The starting design is a helical minibinder of 66 residues, modelled against peptide deformylase from Clostridia.

Target sequence: MPVLQIRKIGDPVLRSKAKPVTEITKKTLSLIDNMVETMYQAEGVGLAAPQVGVSKRIIVVDTGEGQGLIELINPEIIETEGKDIMEEGCLSVPGQTGKVIRASKVTVKGLNRGGKEVRIRAEGFLARAFQHEIDHLNGILFIDKVVRIGEEMI

Starting binder sequence: MEAEELVRRFRENPESVRAFILNTLTAEEFEAAMEEFRRVGDYRAANDFLMRFFRREGLLGEMARF

This is the structural model for those sequences.
């Protein structure tokens, strides 16, 4: 059972720009733990704090690609490379999928739960997950970026 | 392979059943294993198992949720 309720399209929190975390507290760490359990119980591969009603810049990702669970506070994409197109779905937009063009490689920096800066180079599905979750922090849903027939060639 | 045994082996060591997952596992066996993962409450292992199946089938885009 999810610890937190996943907010769905129409909820204003999904369209707000999330605020930076300025201090990592016990509440911050508890939120991260609850987000991780919520993600796994929903059988998702990523979750951003706005999706559980908290307008803070926190994401969790586990795409099962050897790196395991990744937790990032104040994540920022600092490099992008290439393009890829893939179908996406979202826990906050049930019943909808669509093709989205994203960078095929990204470098993301942020803080881990201990407050230490980490830099992660990602490609493929992991790179896509980071871009999707970071979009949530800016009030952007994947349906805003779904390509139309003919636009896949861009 | 029976769902309980597959899940038990996977939780102990995913590599012990890697060839079975990649080459033999049927859709029916996959669904039964997912039910068993949920019954035992090991959602992290369930996710790992799920993602391996989606990768095998080329279903990441259609099935994975962010």
């Amino acid at each position: 059972m999810p610890v937190l309720q996943i907010r769905k399209i129409g909820d204003p929190v999904l369209r707000s720009k999330a605020k930076p975390v300025t201090e990592i507290t016990k509440k911050t760490l508890s939120l991260i733990d609850n987000m991780v359990e919520t993600m796994y119980q929903a059988e998702g591969v990523g979750l951003a704090a706005p999706q559980v009603g908290v307008s803070k810049r926190i994401i969790v990702v586990d795409t099962g690609e050897g790196q395991g669970l990744i937790e990032l506070i104040n994540p920022e994409i600092i490099e992008t490379e290439g393009k890829d197109i893939m179908e996406e779905g979202c826990l906050s937009v049930p019943g909808q999928t669509g093709k989205v063009i994203r960078a095929s490689k990204v470098t993301v920096k942020g803080l881990n739960r201990g407050g230490k800066e980490v830099r992660i180079r990602a490609e493929g599905f992991l790179a896509r997950a980071f871009q999707h979750e970071i979009d949530h922090l800016n009030g952007i849903l994947f349906i805003d970026k779904v390509v139309r027939i003919g636009e896949e060639m861009i | 392979m029976e769902a309980e045994e597959l899940v038990r082996r996977f939780r102990e060591n995913p590599e012990s059943v890697r060839a079975f997952i990649l080459n033999t596992l049927t859709a029916e066996e996959f669904e039964a294993a997912m039910e068993e993962f949920r019954r035992v409450g090991d959602y992290r292992a369930a996710n790992d198992f799920l993602m391996r199946f989606f990768r095998r089938e080329g279903l990441l885009g259609e099935m994975a949720r962010f």

The binder meets the target mainly through helix 4 and its C-terminal tail. Along helix 4, binder Tyr43, Arg44 and Asn47 gather around target Tyr40, binder Met51 rests on target Val45, and binder Arg55 forms a salt bridge with target Glu65. From the neighbouring helices, binder Arg38 pairs with target Glu43 and binder Leu60 leans on target Phe125. The binder's tail, Ala64 to Phe66, lies between target Val45 and the target loop spanning Gly89 to Leu91. All structures and binding effects described here are a model's predictions, presumably reasonable but not measured.

## Round 1: N47H

Predicted affinity rises sharply with N47H, in helix 4. The original asparagine touches target Tyr40 and hydrogen-bonds to the backbone of target Gly44. Histidine keeps both interactions, reaches target Val45 and Asp62, and adds a hydrogen bond to the Asp62 backbone, while binder Met51 gains contact with target Gly64. The imidazole ring probably suits this site because it combines a flat packing surface with nitrogens that can bridge separate stretches of backbone. This variant becomes the parent sequence.

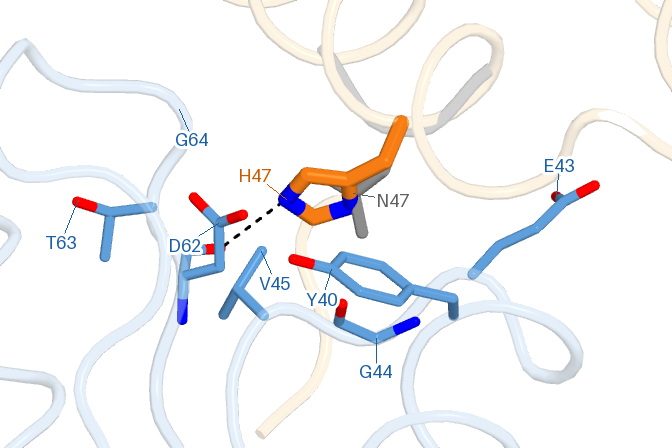
N47H, with the old side chain in gray, the new one in orange, and target residues including Tyr40, Gly44, Val45 and Asp62 in blue. Only one of the repeated predictions is pictured each time, with dashes for its possible hydrogen bonds; the text counts only contacts that most of the models share.

## Round 2: M63L

The M63L variant, altered in helix 5, is expected to be a weaker binder and is set aside. Neither methionine nor leucine makes lasting contact with the target here, so the contacts do not explain the decline.

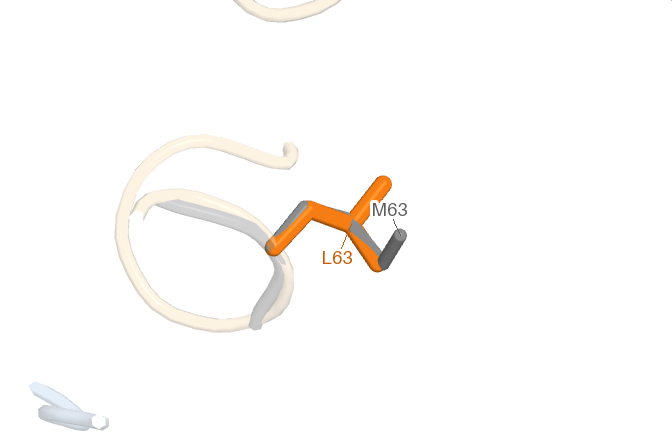
M63L, with no target residue near enough to be drawn.

## Round 3: F66W

F66W enlarges the binder's C-terminal residue, and predicted affinity falls steeply. Phenylalanine occupies a pocket lined by target Val45, Glu88, Phe125, Arg128, Ala129 and His132, with backbone hydrogen bonds to target Gly89 and Leu91. Tryptophan touches the same lining, but its backbone trades the Gly89 bond for one to target Gln51, and binder Arg65 loses contact with target Cys90. The larger ring seems to fit only by displacing the tail. The parent sequence keeps phenylalanine.

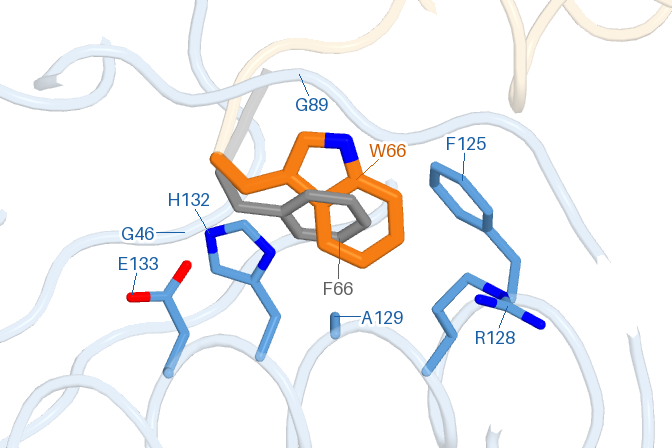
F66W among target Gly89, Phe125, Arg128, Ala129 and His132.

## Round 4: H47T

Substituting threonine in helix 4, H47T, greatly decreases predicted affinity. The variant cannot be placed reliably on the target, so its contacts are unknown. A short, branched side chain is presumably unable to span target Gly44 and Asp62 as histidine does, and histidine stays.

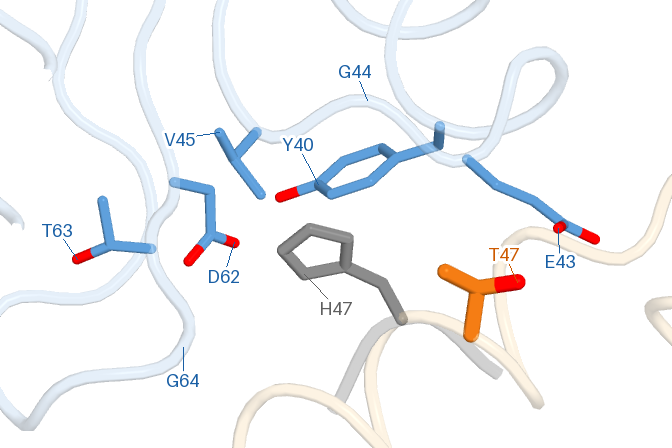
H47T laid onto the parent's pose, near target Tyr40, Gly44, Val45 and Asp62.

## Round 5: F66E

With F66E, the design is expected to be a much weaker binder. Glutamate still touches target Val45 and His132, but gives up target Phe125, Arg128 and Ala129 and the backbone bond to target Leu91. It also brings a negative charge close to target Glu88 and against Glu133. Lost packing and charge repulsion probably both contribute, and the substitution is dropped.

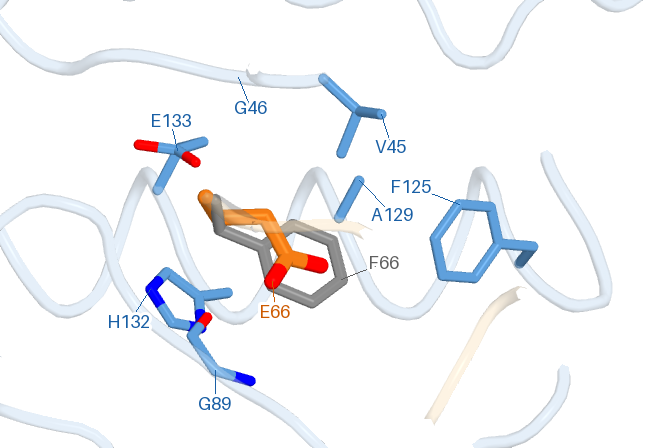
F66E beside target Val45, Phe125, His132 and Glu133.

## Round 6: H47Y

H47Y puts a larger ring on helix 4, and predicted affinity falls far below that of the parent sequence, which is retained. No dependable pose emerges. Aromatic character alone appears insufficient: tyrosine may be too long, and its hydroxyl badly placed, to reproduce histidine's bonds to the target backbone.

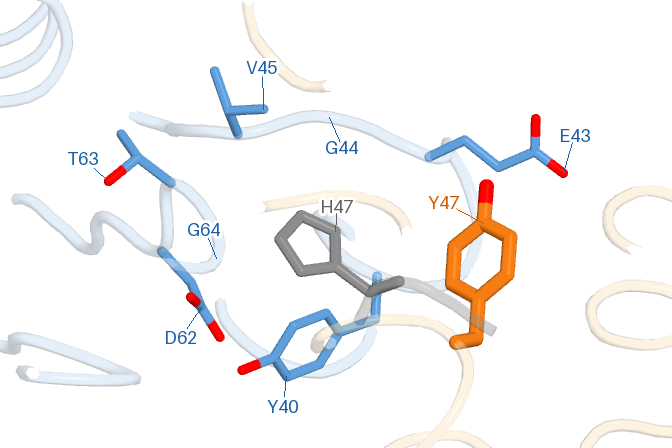
H47Y superimposed on the parent's pose, with target Tyr40, Gly44 and Asp62.

## Round 7: F66T

F66T brings a large decrease in predicted affinity and is not kept. The model settles on no convincing arrangement of the complex. Threonine is plausibly too small to replace the phenyl ring between target Val45, Phe125 and His132.

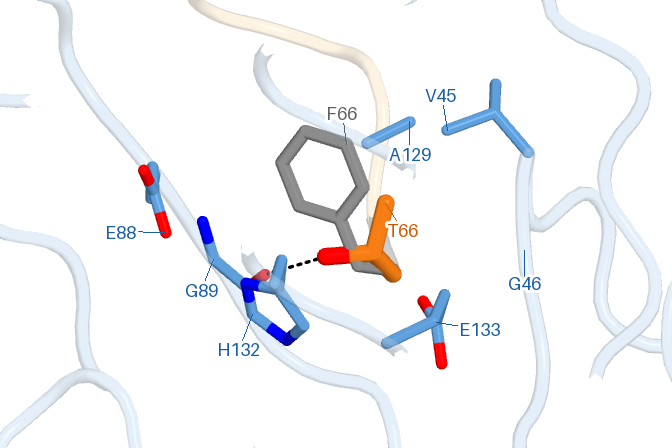
F66T with target Val45, Glu88, Ala129 and His132.

## Round 8: H47M and M51L

Together, H47M and M51L give what is expected to be a far weaker binder, and neither is carried forward. In the parent sequence, these helix 4 neighbours share target Val45, with binder Met51 also covering target Thr63 and Gly64. The variant's placement is uncertain. Methionine cannot reproduce histidine's hydrogen bonds and leucine has less reach than methionine, but their effects cannot be separated.

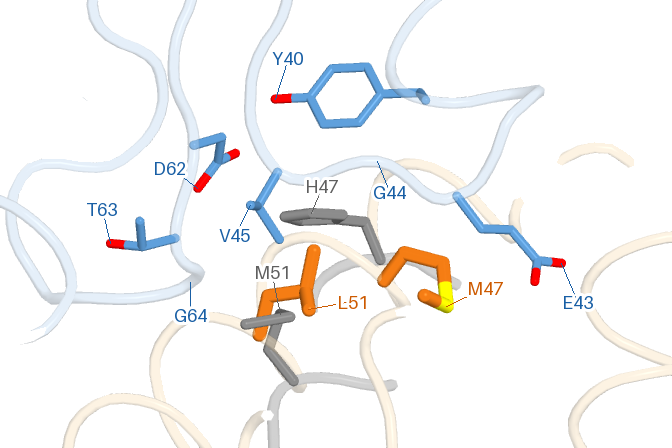
H47M and M51L laid onto the parent's pose, near target Tyr40, Val45, Asp62, Thr63 and Gly64.

## Round 9: G61H

When G61H adds a side chain to helix 5, predicted affinity decreases markedly. Glycine only grazes the target strand from Met86 to Glu88, and histidine does little more than brush Met86 and Glu87. The tail gains hydrogen bonds to target Gly89 and Gln51, but binder Arg55, Ala64 and Arg65 lose their packing against target Glu65, Val45 and Gly89, respectively. Added bulk may shift how the binder sits, and glycine is retained.

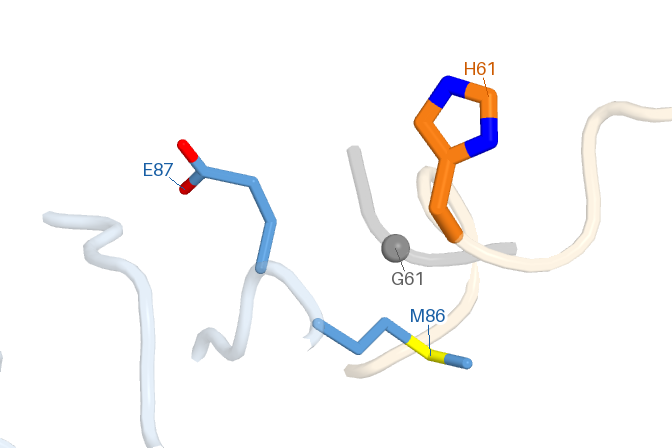
G61H next to target Met86 and Glu87.

## Round 10: F10H and L22E

Combining F10H in helix 1 with L22E in helix 2 increases predicted affinity. Neither position has a persistent contact with the target, before or after, so the interface offers no direct explanation. Both substitutions replace hydrophobic side chains with more polar ones and might act through the binder's own fold, although neither can be credited alone. Both join N47H in the parent sequence.

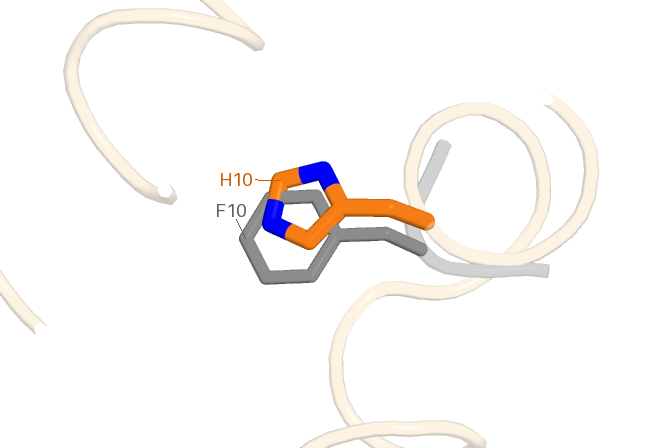
F10H, with no target residue close enough to appear.

## Round 11: F66G

F66G removes the terminal side chain, and predicted affinity falls heavily. The glycine backbone finds hydrogen bonds to target Gly46, Gln51, His132, Glu133 and His136, but the ring's packing and the bonds to target Gly89 and Leu91 disappear. Farther away, binder His47 loses its bond to target Gly44. New polar contacts apparently cannot make up for the missing ring, and the parent sequence stands.

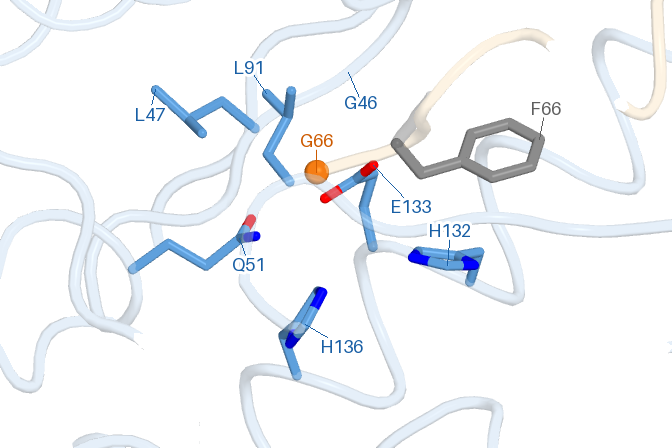
F66G among target Gly46, Gln51, His132, Glu133 and His136.

## Round 12: Y43R and A64D

The variant carrying Y43R in helix 4 and A64D in the tail is expected to bind much more weakly. Binder Tyr43 lies against target Tyr40 and Gln41; arginine gives up Tyr40 and forms a salt bridge with target Glu37. Binder Ala64 nestles against target Val45 and Phe125, whereas aspartate leaves them and merely skims the target around Gly89 and Gly95. Binder Phe66 also loses its bond to target Gly89. A charge may be unwelcome at alanine's nonpolar site, though either substitution could be responsible. Both are discarded.

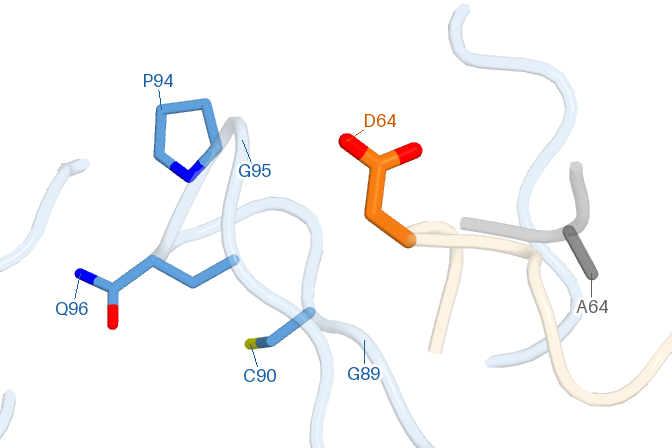
A64D, with the old binder laid onto the new pose, near target Gly89, Cys90, Pro94, Gly95 and Gln96.

## Round 13: M51S

Shortening a helix 4 side chain with M51S brings a steep fall in predicted affinity. Methionine spans target Val45, Thr63 and Gly64, while serine reaches only Gly64. Nearby hydrogen bonds rearrange: binder His47 and Arg55 lose those to target Gly44 and Thr63 and gain others to target Asp62 and Gly64. Methionine's long nonpolar chain probably helps seat the helix, and it is kept.

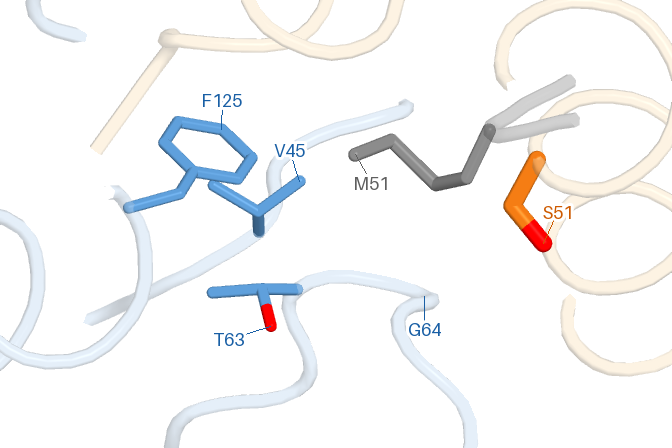
M51S beside target Val45, Thr63, Gly64 and Phe125.

## Round 14: M34L and A64R

When M34L in helix 3 accompanies A64R, predicted affinity decreases greatly, and neither is adopted. Binder position 34 loses a glancing contact with target Glu43. The new arginine abandons target Val45 and Phe125 for target Glu87, Glu88 and Thr97, with backbone bonds to target Gly89 and Cys90. Meanwhile, the salt bridge between binder Arg55 and target Glu65 breaks. These losses may outweigh the gains, but each substitution's share is unresolved.

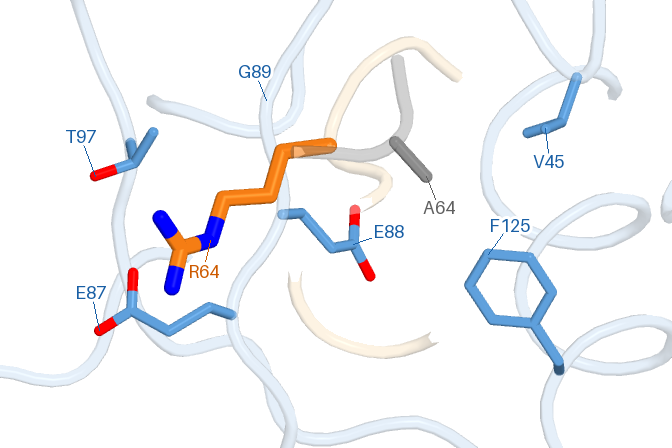
A64R with target Val45, Glu87, Glu88, Thr97 and Phe125.

## Round 15: Y43R and A64V

Pairing Y43R with A64V is expected to yield a far weaker binder. Arginine keeps contact with target Tyr40 and Gln41, adding a hydrogen bond to the latter and a salt bridge to target Glu37. Valine preserves alanine's contacts with target Val45 and Phe125. Binder His47 loses its bond to target Gly44, but the contacts otherwise say little about so large a change. Y43R is shared with round 12 yet is not isolated in either case. The parent sequence is unchanged.

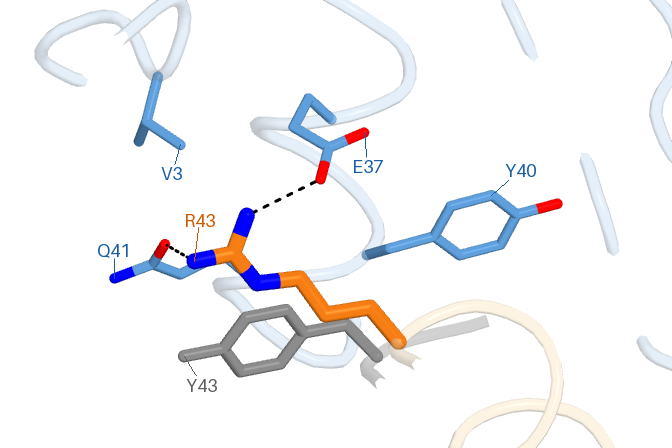
Y43R near target Val3, Glu37, Tyr40 and Gln41.

## Round 16: M51R

M51R sharply decreases predicted affinity and is rejected. There is no trustworthy pose to inspect. Arginine has the length that serine lacks, but its bulky, charged end may be poorly suited to the space beside target Val45, consistent with a preference for a long, nonpolar side chain.

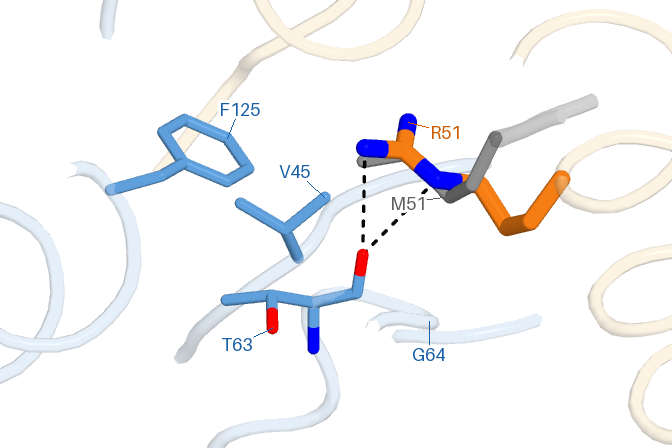
M51R with target Val45, Thr63, Gly64 and Phe125.

## Round 17: R44L and R65Q

With R44L in helix 4 and R65Q in the tail, predicted affinity falls, so both arginines remain. Leucine still rests on target Tyr40. Glutamine keeps the backbone bond to target Val45 and the packing against target Gly89 and Leu91, while a hydrogen bond replaces the packing at target Cys90. With contacts so similar, one possible cause is the removal of positive charge near an acidic target surface.

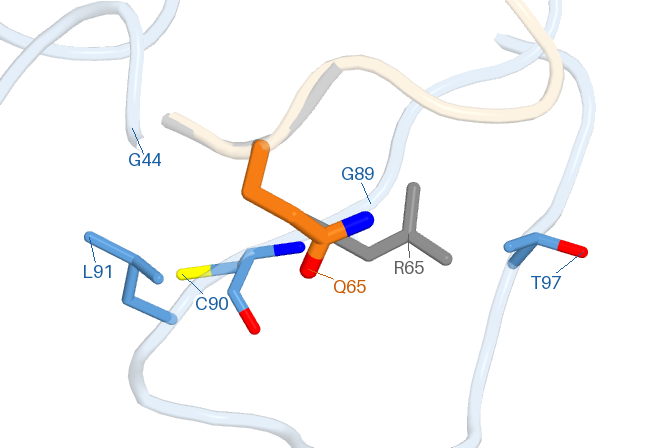
R65Q beside target Gly44, Gly89, Cys90 and Leu91.

## Round 18: H47Q and E62L

H47Q in helix 4 and E62L in helix 5 together decrease predicted affinity by a wide margin. Glutamine retains the hydrogen bonds to target Gly44 and Asp62 but loses its packing against target Val45 and Asp62, and binder Met51 exchanges target Gly64 for Phe125. Binder Glu62 only brushes target Glu87 and Thr97, whereas leucine settles against Glu87. Histidine's ring packing may matter alongside its hydrogen bonds, although E62L could also account for the decline. Neither substitution is kept.

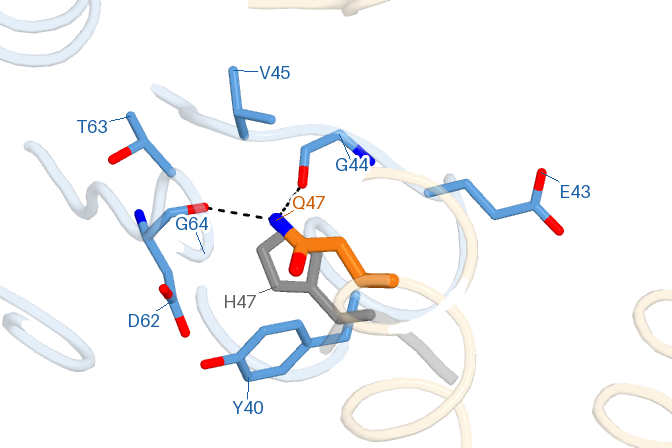
H47Q beside target Tyr40, Gly44, Val45, Asp62 and Gly64.

## What the target wants from a binder

The best design is that of round 10, carrying F10H, L22E and N47H. It is expected to be a much stronger binder than the starting design, and its interface is modelled with confidence.

Final binder sequence: MEAEELVRRHRENPESVRAFIENTLTAEEFEAAMEEFRRVGDYRAAHDFLMRFFRREGLLGEMARF

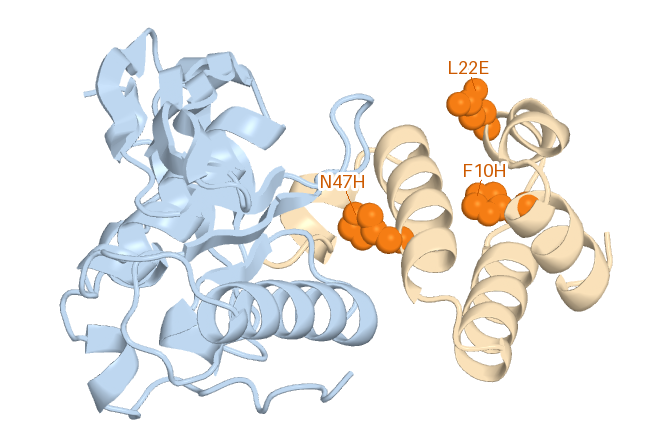
The whole final complex, with the target in pale blue, the binder in pale orange, and the side chains that differ from the start as orange spheres.

On binder helix 4, the predictions favor histidine at position 47, bridging the backbones of target Gly44 and Asp62 while packing against target Tyr40 and Val45. Asparagine, threonine and tyrosine all fare much worse there. At binder position 51, the predictions favor flexible, nonpolar methionine over a short polar or long charged side chain.

In the tail, they favor phenylalanine at position 66, filling the pocket by target Phe125 and His132 while its backbone bonds to target Gly89 and Leu91. Larger, smaller and acidic replacements are all disfavored, as is the bulk of histidine in place of binder Gly61. Support for binder Tyr43, Arg44, Ala64 and Arg65 is less direct because it comes from paired substitutions, and the salt bridges of binder Arg38 and Arg55 are not tested directly. Polar residues at binder positions 10 and 22 are favored as a pair, for unclear reasons. Overall, the predictions favor preserving the fit of helix 4 and the tail over adding polar contacts that disturb it.